The starting design is an antibody Fv modelled against human putative apolipoprotein(a)-like protein 2, with its CDRs resting mainly on the target's loops. All structures and binding outcomes described here are computational estimates, and none has been measured. Residues are numbered sequentially along each chain.

Target sequence: GPSVQECYHSNGQSYRGTYFTTVTGRTCQAWSSMTPHQHSRTPEKYPNDGLISNYCRNPDCSAGPWCYTTDPNVRWEYCNLTRCSDDEGTVFVPLTVIPVPSLEDSFIQVA

Starting design: VH: EVTLKESGPALVKPTQTLTLTCTFSGFSPSGPGVEDGWIRQPPGKALEWLANILRSGGKYYNPSLKNRLTISKDTSKNQVVLTMTNMDPVDTATYYCARDNDNSVDVWGQGTMVTVSS VL: DIQMTQSPSSLSASVGDRVTITCLASEDIKKILAWYQQKPGKAPKLLIYAADTLQSGVPSRFSGSGSGTDYTLTISSLQPEDFATYYCQQFLYWPETFGGGTKVEIK

Predicted starting complex, target first:
């Protein structure tokens, strides 16, 4: 149900909660929707990645749960979720990953 | 700037197994949606998608070739490997590695021509 | 599998002509389609993604349109460097199928 998991473990690949808000306060676009952002990361194409509703997910082993946003000027963002405190006092220092607001899903190189 | 380079044999005999390696250079970890894959093109013919592998390790194959294809990756070496068994002269083609995202292939290798003949 | 029927298979046109190339998908692909240009001996180059979004660095004479099953690439004023073969590709379903290609020749 809603808010069952308000935090995520590790990089969030197993996260299946119902959070849907990005780090900048934007609302997530549904995975089955093509509006405003057209994409193919859909439940039909990737049935095992928990791509339900507009919930934050990490289907691609990114630094944390993410989503396409409902803001047509911002294609995707990481979600405003925290790692669960049961990581026993370990301060998680996220890898420095520069999100690319483009359709390219590749590793990003500094030109 | 990301570049892709295919390597492997240019000539393969019928029934042999083809192994191609794609090496990615000039990149760092990126945002979501990145997949790596292979596409081929027989001389004078259309492009044909072969396989993709996700960063998570998920693998997707062209069903017409599924029993002949294996895709794997080694992220520590920035490499993606395609193996295709039981090669036949009809498999003669240019083989491209590709950076696939959620709606396009935006980076292509130069391609490597593989000829299958005795 | 989604079948992508591209037409025409070839065409001849003069510099300055408006050129239209179509792809017909066997079912609704929700605009999840890219267009590529390929010159002889070279890898394809991405022109358009999401059916109608121009890739960075691609001249504005190229445009894409369509929805559902019917998609069009248009070159508004053909230039000599546009002599090439053009392909569409859908990404909504596995396998990520290509059209058969359209060879554009200068008259």
């Amino acid at each position: 149900g809603p808010s069952v998991q308000e935090c995520y473990h590790s990089n969030g690949q197993s996260y299946r909660g119902t959070y849907f808000t990005t780090v900048t306060g934007r609302t997530c676009q549904a995975w089955s929707s093509m509006t405003p952002h057209q994409h193919s990361r859909t439940p039909e194409k990737y049935p095992n990645d928990g791509l339900i509703s507009n919930y934050c997910r990490n289907p691609d082993c990114s630094a944390g749960p993410w989503c396409y946003t409902t803001d047509p000027n911002v294609r995707w963002e990481y979600c405003n979720l925290t790692r669960c405190s049961d990581d026993e006092g370990t301060v998680f220092v996220p890898l420095t990953v520069i999100p690319v607001p483009s359709l390219e899903d590749s590793f990003i190189q500094v030109a | 700037e990301v570049t892709l380079k295919e390597s492997g044999p240019a000539l393969v005999k019928p029934t042999q197994t083809l192994t191609l390696t794609c090496t990615f250079s000039g990149f760092s970890p990126s945002g979501p949606g990145v997949e790596d894959g292979w596409i081929r093109q027989p001389p004078g013919k259309a492009l044909e998608w072969l396989a993709n592998i996700l960063r998570s390790g998920g693998k997707y194959y062209n069903p017409s070739l599924k029993n002949r294809l294996t895709i794997s990756k080694d992220t520590s070496k920035n490499q993606v490997v395609l193996t295709m068994t039981n090669m036949d002269p009809v498999d003669t083609a240019t083989y491209y590695c590709a950076r696939d995202n959620d709606n396009s292939v935006d980076v292509w290798g130069q391609g490597t021509m593989v000829t299958v003949s005795s | 599998d989604i079948q992508m029927t591209q037409s025409p298979s070839s065409l001849s046109a003069s510099v300055g002509d408006r050129v239209t190339i179509t792809c017909l998908a066997s079912e609704d692909i929700k605009k999840i389609l890219a267009w590529y240009q390929q010159k002889p001996g070279k890898a394809p180059k991405l022109l358009i993604y999401a059916a109608d979004t121009l890739q960075s660095g691609v001249p504005s004479r190229f445009s894409g349109s369509g929805s559902g099953t019917d998609y069009t690439l248009t070159i508004s004023s053909l230039q000599p460097e546009d002599f090439a073969t053009y392909y569409c590709q859908q990404f909504l379903y596995w396998p990520e199928t290509f059209g058969g290609g359209t060879k554009v020749e200068i008259k």

In CDR-H3, VH D102 forms a salt bridge with target R75, hydrogen bonds with Y68 and S40, and lies against H39. VH P32 rests on target W66 and W76, and the VH G33 backbone bonds to target D60. VH E35 pairs with target R41 and bonds to Y46, a ring also contacted by VH L54, VH Y60 and VL W94. Target K45 meets VL F91, W94 and E96, while VL K30, K31, I32 and A50 cover the patch formed by target M34, Q38 and H39. Each variant is built on and compared with the template, the best design up to that point.

Variant VH N103Q, assessed against the target, gives a predicted gain in affinity. The CDR-H3 asparagine only grazes target Q38, S40 and R75. Glutamine, longer by one methylene, hydrogen bonds to R75 and the Q38 backbone in a shifted pose. The added reach probably lets this position engage neighbours that were previously too distant. The variant becomes the template.

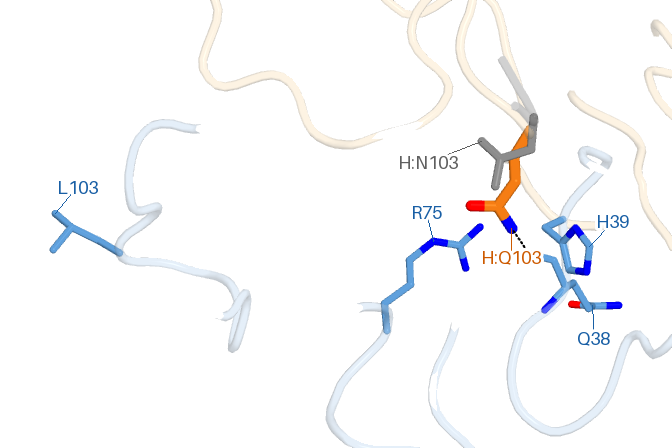
VH N103Q is shown with the old side chain in gray, the new one in orange, and target Q38, H39, R75 and L103 in blue. Each close-up shows one of several predicted models, with close polar atoms joined by dashes; a bond that most other predictions lack is treated as absent in the text.

In silico, VH S56G should not alter affinity for the target. The CDR-H2 serine makes marginal contact with target Q13, P59, D60 and C61, whereas glycine forms a main-chain hydrogen bond with the D60 backbone. VH R55 also gains contacts with target D60, C61 and S62, but VL K31 and E96 lose their packing against target Q38 and K45. These changes may offset each other, and the serine stays.

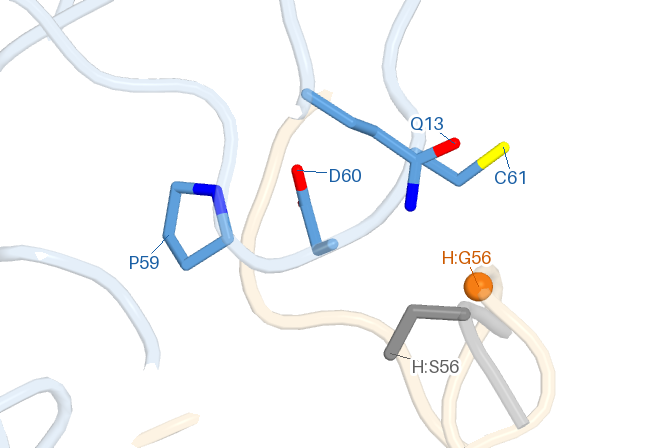
VH S56G is shown with target Q13, P59, D60 and C61.

VL F91L is predicted to improve affinity for the target. With phenylalanine, this CDR-L3 backbone hydrogen bonds to target S40 and K45; with leucine, only the K45 bond remains. The pose shifts, and VH R55 settles against target C61. The local contacts do not explain the gain, although a smaller, more flexible hydrophobic side chain might let the loops seat better. The substitution is carried forward.

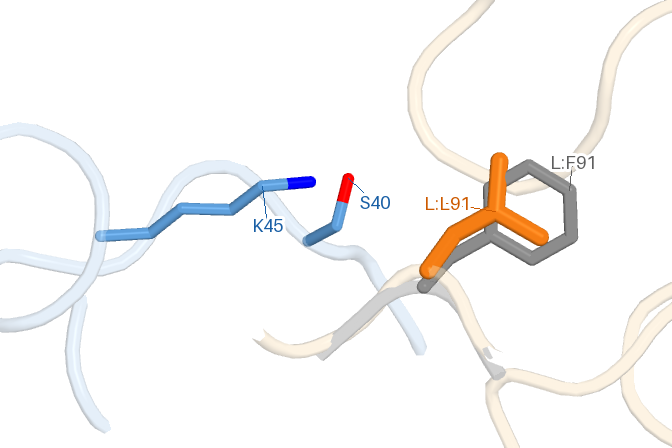
VL F91L appears beside target S40 and K45.

On this updated template, VH S56G is computed to be affinity-neutral. Serine lies at the fringe of several target residues, and glycine keeps only faint contact with Q13 and C61, this time without bonding to D60. VH E1 and P29 reach the target's C-terminal segment, while VH G33 loses its bond to target D60 and VL I32 leaves target M34. The serine side chain appears to contribute little, and the template is unchanged.

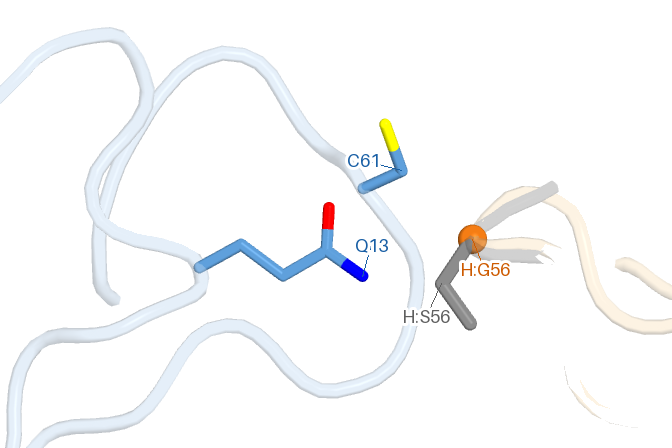
VH S56G is shown near target Q13 and C61, with the old binder superposed on the new pose.

With VH G33A/VH G58R/VL Y93K, binding to the target rises slightly, according to the model. VH A33 keeps the backbone hydrogen bond that glycine makes to target D60. VH R58 forms a salt bridge with target D49 from a position that had no stable contact, and VL K93, like the tyrosine before it, only brushes target K45. The charge pair is the most visible difference, but this comparison cannot assign the small gain to any one substitution. All three enter the template.

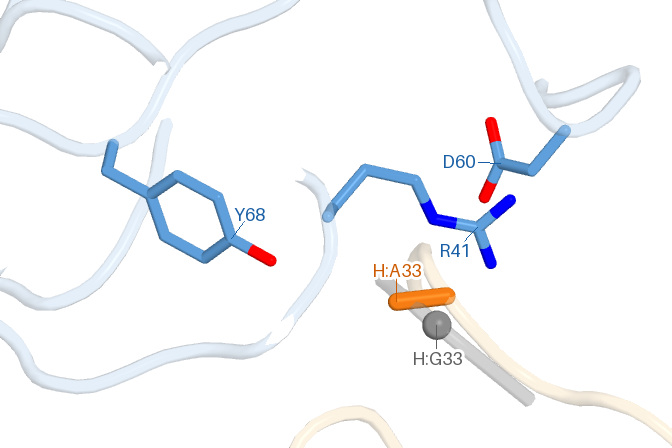
VH G33A is shown with target R41, D60 and Y68, the old binder overlaid on the new pose.

If VH G31T is introduced, the Fv is expected to be an equally tight partner for the target. Glycine sits at the edge of target D60, S62 and W76, and threonine supplies a side chain that lies against the W76 ring. VH S28 and R55 also pick up target Q109 and I108, respectively. The extra contact brings no evident benefit, so glycine is retained.

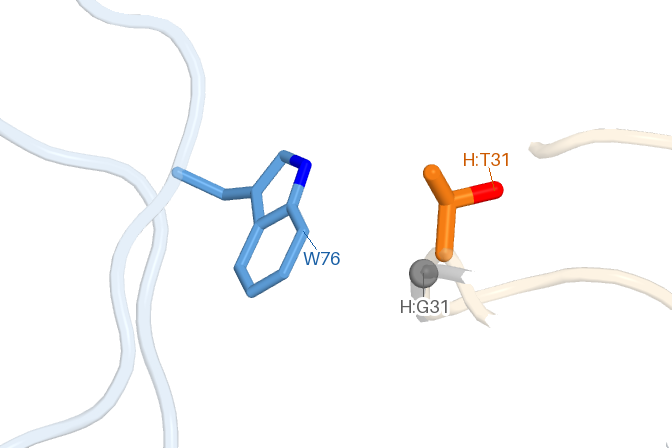
VH G31T is shown beside target W76, with the old binder superposed on the new pose.

Variant VH R55Q shows no change in predicted affinity. Arginine forms a salt bridge with target D60 and rests against C61; glutamine keeps the C61 contact and bonds to D60 backbone to backbone. In the shifted pose, VH P32 gains target C61 and Y78, while VH E35 and L54 lose their interactions with target Y46. The salt bridge seems dispensable, perhaps because other contacts compensate. The template keeps arginine.

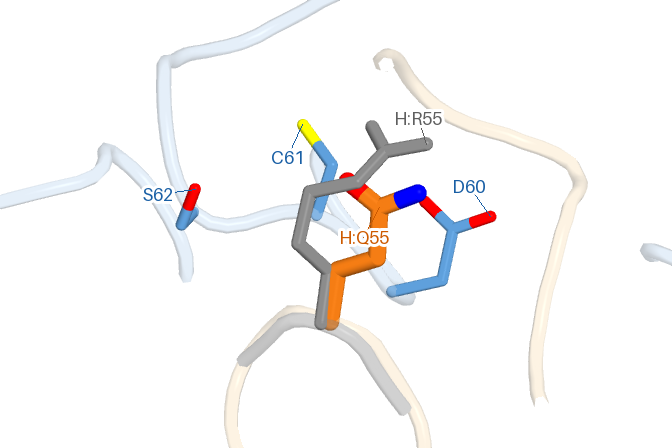
VH R55Q appears with target D60, C61 and S62, the old binder overlaid on the new pose.

In silico, VH R58Y should lower affinity for the target. The salt bridge to target D49 gives way to packing against N48 and P94, and the pose moves so that VH F24 and S28 meet the target around S102 and L103. The lost charge pair need not be the cause: a rigid aromatic ring at this edge of CDR-H2 may instead favor a poorer seating of the Fv. The substitution is not adopted.

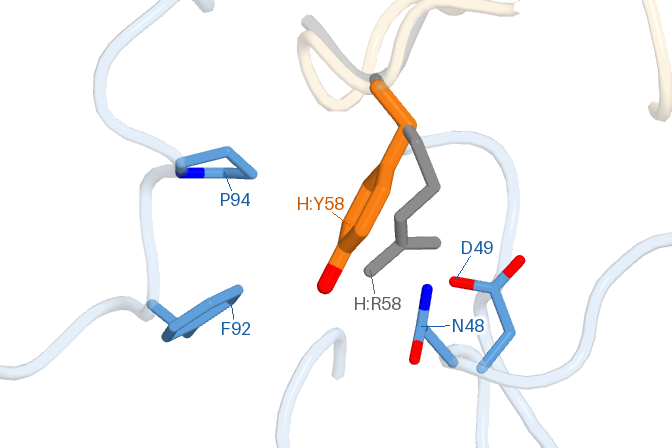
VH R58Y is shown with target N48, D49, F92 and P94, the old binder superposed on the new pose.

VH Q103L leaves modelled affinity for the target as it is. Leucine cannot make the glutamine's hydrogen bonds to target R75 and the Q38 backbone, but it lies against both residues. Since it performs about as well as glutamine, making close contact in this space may matter more than whether that contact is polar. VH S30 and G31 also gain bonds to target F107, which could mask a local cost. Glutamine remains in the template.

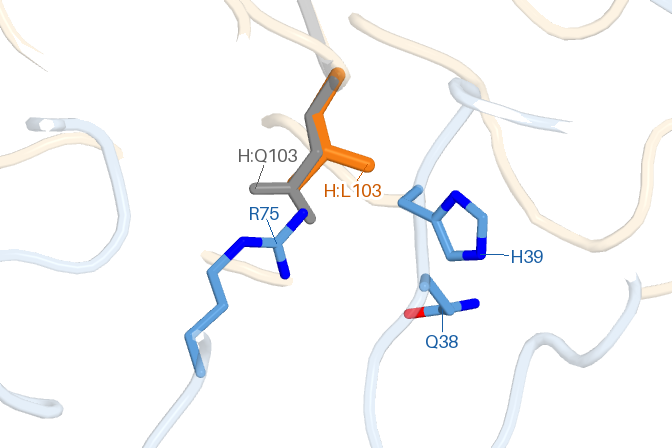
VH Q103L is shown among target Q38, H39 and R75, with the old binder overlaid on the new pose.

The reversion VH R58G is classed by the prediction as affinity-neutral. Glycine gives up the salt bridge with target D49 and makes no lasting contact of its own. VH R55 gains packing against target D60, and VH Q103 trades packing on target R75 for Q38. The D49 pair therefore seems to add little by itself, which suggests that the tyrosine penalty comes from introducing the ring. The template is unchanged.

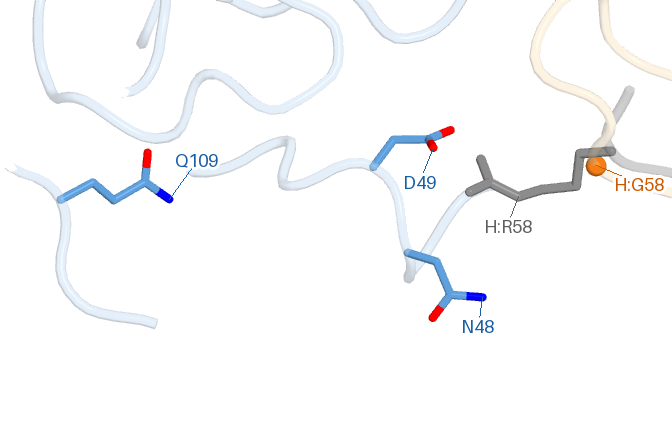
VH R58G is shown with target N48, D49 and Q109.

With VH Y60Q, binding holds steady in the model. The CDR-H2 tyrosine lies against target Y46, whereas glutamine finds no consistent partner. As the pose adjusts, VH A33 and E35 gain contacts with target R41. Either these compensate or the aromatic contact is a minor one, and the variant is not carried forward.

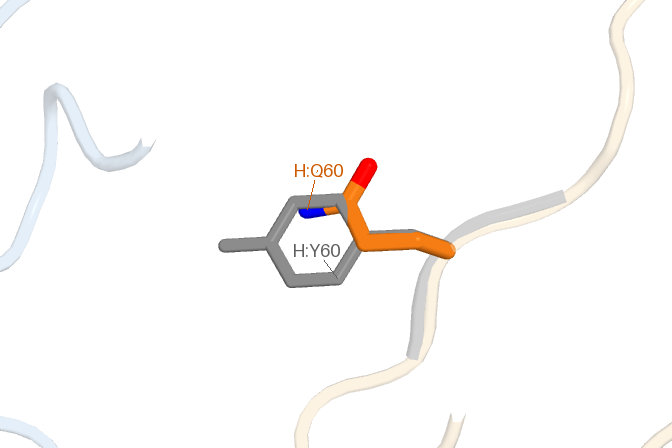
VH Y60Q is shown with the old binder superposed on the new pose and no target residue near enough to draw.

If VH K59W is built into the template, the modelled complex is neither tighter nor looser. Lysine only skims target D105 and Q109. Tryptophan lies along target V97, I98 and P99 and hydrogen bonds to the I98 backbone, while VH S56 and R58 add bonds around target L95 and T96. An indole suits such a hydrophobic stretch, but this C-terminal segment may be too mobile to reward the contact. Lysine is retained.

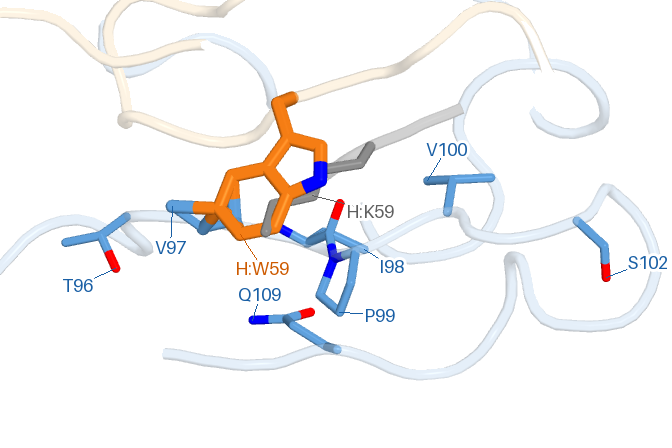
VH K59W appears alongside target T96, V97, I98, P99, V100, S102 and Q109.

Variant VL L92E, assessed against the target, gives a predicted loss in affinity. The CDR-L3 leucine has only light contact with target M34 and K45, but glutamate places a negative charge close to target E44. The pose shifts, with VL K30 losing target M34 and VL K31 and I32 losing target Q38. Charge repulsion plausibly unsettles this side of the interface, and new VH contacts with target I98 and L103 do not make up for it. The template keeps leucine.

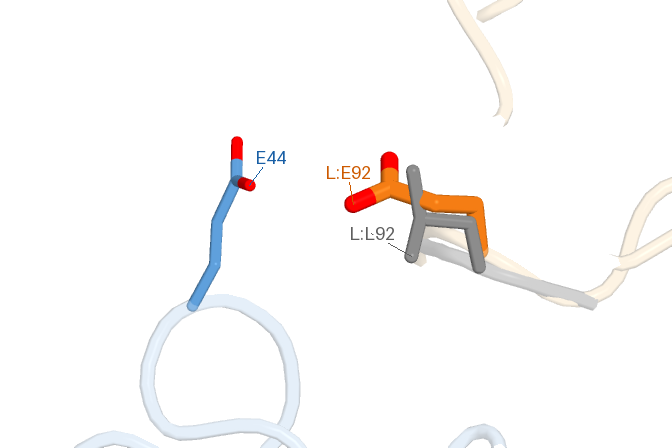
VL L92E is shown beside target E44, with the old binder overlaid on the new pose.

In silico, VH P32V should leave affinity unaltered. Proline and valine both rest against target W66 and W76, which project from strands. The two side chains are similar in size and both nonpolar, so the tryptophans appear to need a hydrophobic partner more than the proline ring itself. The template stays as it is.

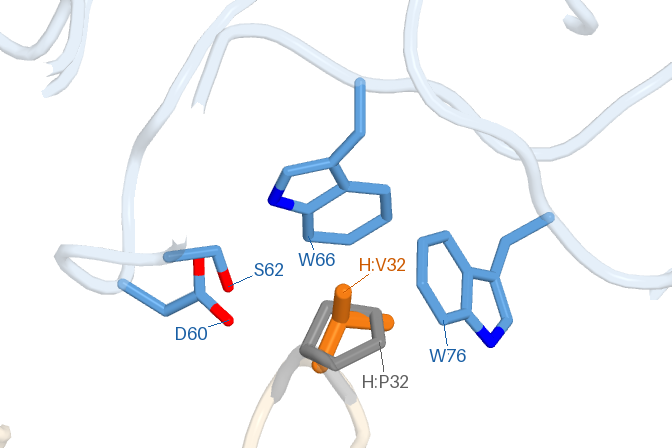
VH P32V is shown with target D60, S62, W66 and W76.

VH E35I is predicted to weaken affinity for the target. Glutamate makes a salt bridge with target R41 and a hydrogen bond with Y46; isoleucine can make neither and scarcely reaches either residue. The shifted pose also breaks the pair between VH R58 and target D49, although CDR-H1 gains contacts with target Q109 and R41. The likeliest cause is the loss of a carboxylate that serves two polar partners at once. Glutamate is retained.

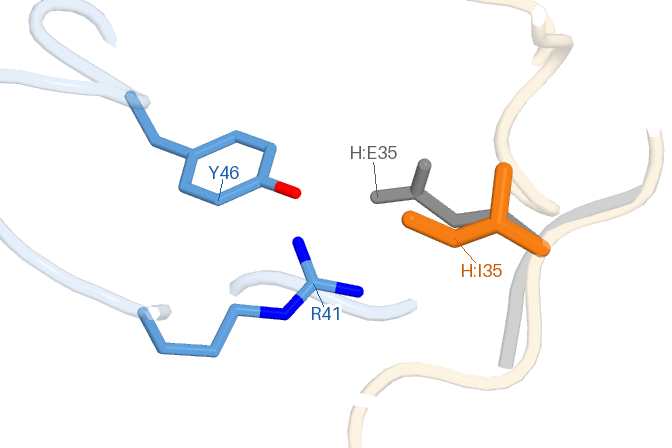
VH E35I appears with target R41 and Y46, the old binder superposed on the new pose.

VH P32I is computed to be affinity-neutral. Isoleucine preserves the proline's contacts with target W66 and W76 and extends to Y68, while VH V2 and F27 meet the target around V100. As with valine, the aromatic patch seems to accept a branched aliphatic side chain without rewarding it. Proline stays in the template.

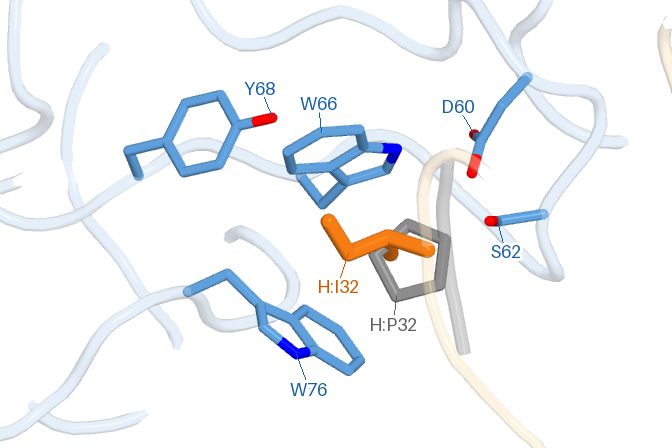
VH P32I is shown with target D60, S62, W66, Y68 and W76, the old binder overlaid on the new pose.

With VH S30P/VH S56G/VL I32A, binding to the target drops, according to the model. VH position 30 goes from no stable contact to a glancing one with target W76, and VH G56 replaces the serine's marginal contacts with backbone bonds to target D60 and T96. VL I32 covers target M34, Q38 and H39, whereas alanine hardly reaches Q38. The hydrogen bonds from VH E35 to target Y46 and from VH Q103 to target R75 also disappear, as does the contact of VL K30 with target M34. Lost VL packing is a plausible cause, since VH S56G alone is neutral on earlier templates, but the proline or the combination could also be responsible. None of the three is adopted.

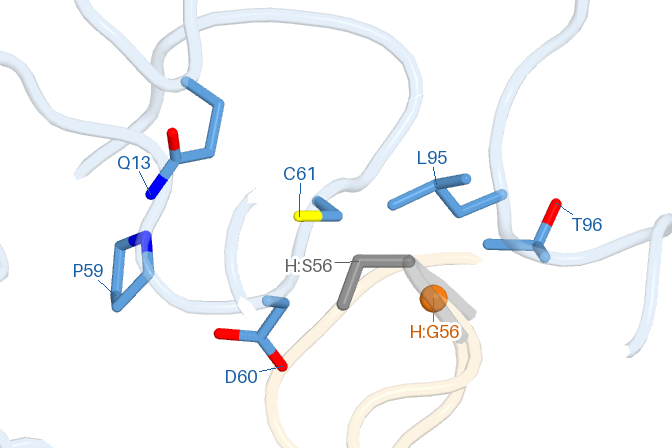
VH S56G is shown with target Q13, P59, D60, C61, L95 and T96.

The best design overall carries VH G33A/G58R/N103Q and VL F91L/Y93K. Its predicted binding ranks far above that of the starting design, and its interface is modelled with confidence.

Final design: VH: EVTLKESGPALVKPTQTLTLTCTFSGFSPSGPAVEDGWIRQPPGKALEWLANILRSGRKYYNPSLKNRLTISKDTSKNQVVLTMTNMDPVDTATYYCARDNDQSVDVWGQGTMVTVSS VL: DIQMTQSPSSLSASVGDRVTITCLASEDIKKILAWYQQKPGKAPKLLIYAADTLQSGVPSRFSGSGSGTDYTLTISSLQPEDFATYYCQQLLKWPETFGGGTKVEIK

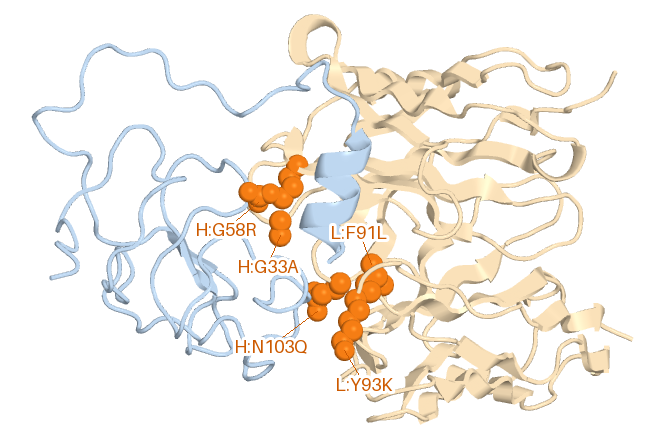
The final complex is shown with the target in pale blue, the binder in pale orange, and the side chains that differ from the start as orange spheres.

The predictions favor a carboxylate at VH 35 facing target R41 and Y46, and a side chain at VH 103 that makes close contact with target Q38 and R75, as glutamine and leucine both do. They prefer leucine to phenylalanine at VL 91, for reasons the contacts leave unclear. At VH 32, proline, valine and isoleucine serve about equally as nonpolar partners for target W66 and W76. The best design also keeps VH D102 against target S40, Y68 and R75, and VL W94 and E96 around target K45, although no variant tests these positions. A substantial hydrophobic side chain at VL 32 is probably worth keeping, on the evidence of a combined variant only.

Among CDR-H2 positions, VH 55, 56, 59 and 60 tolerate the single substitutions tried, and VH 58 accepts arginine or glycine. The predictions disfavor tyrosine at VH 58, an acidic residue at VL 92 beside target E44, and a hydrophobic replacement for VH E35. Added contacts with the target's C-terminal segment vary from pose to pose and accompany no predicted gain, so they are a poor guide to a better design.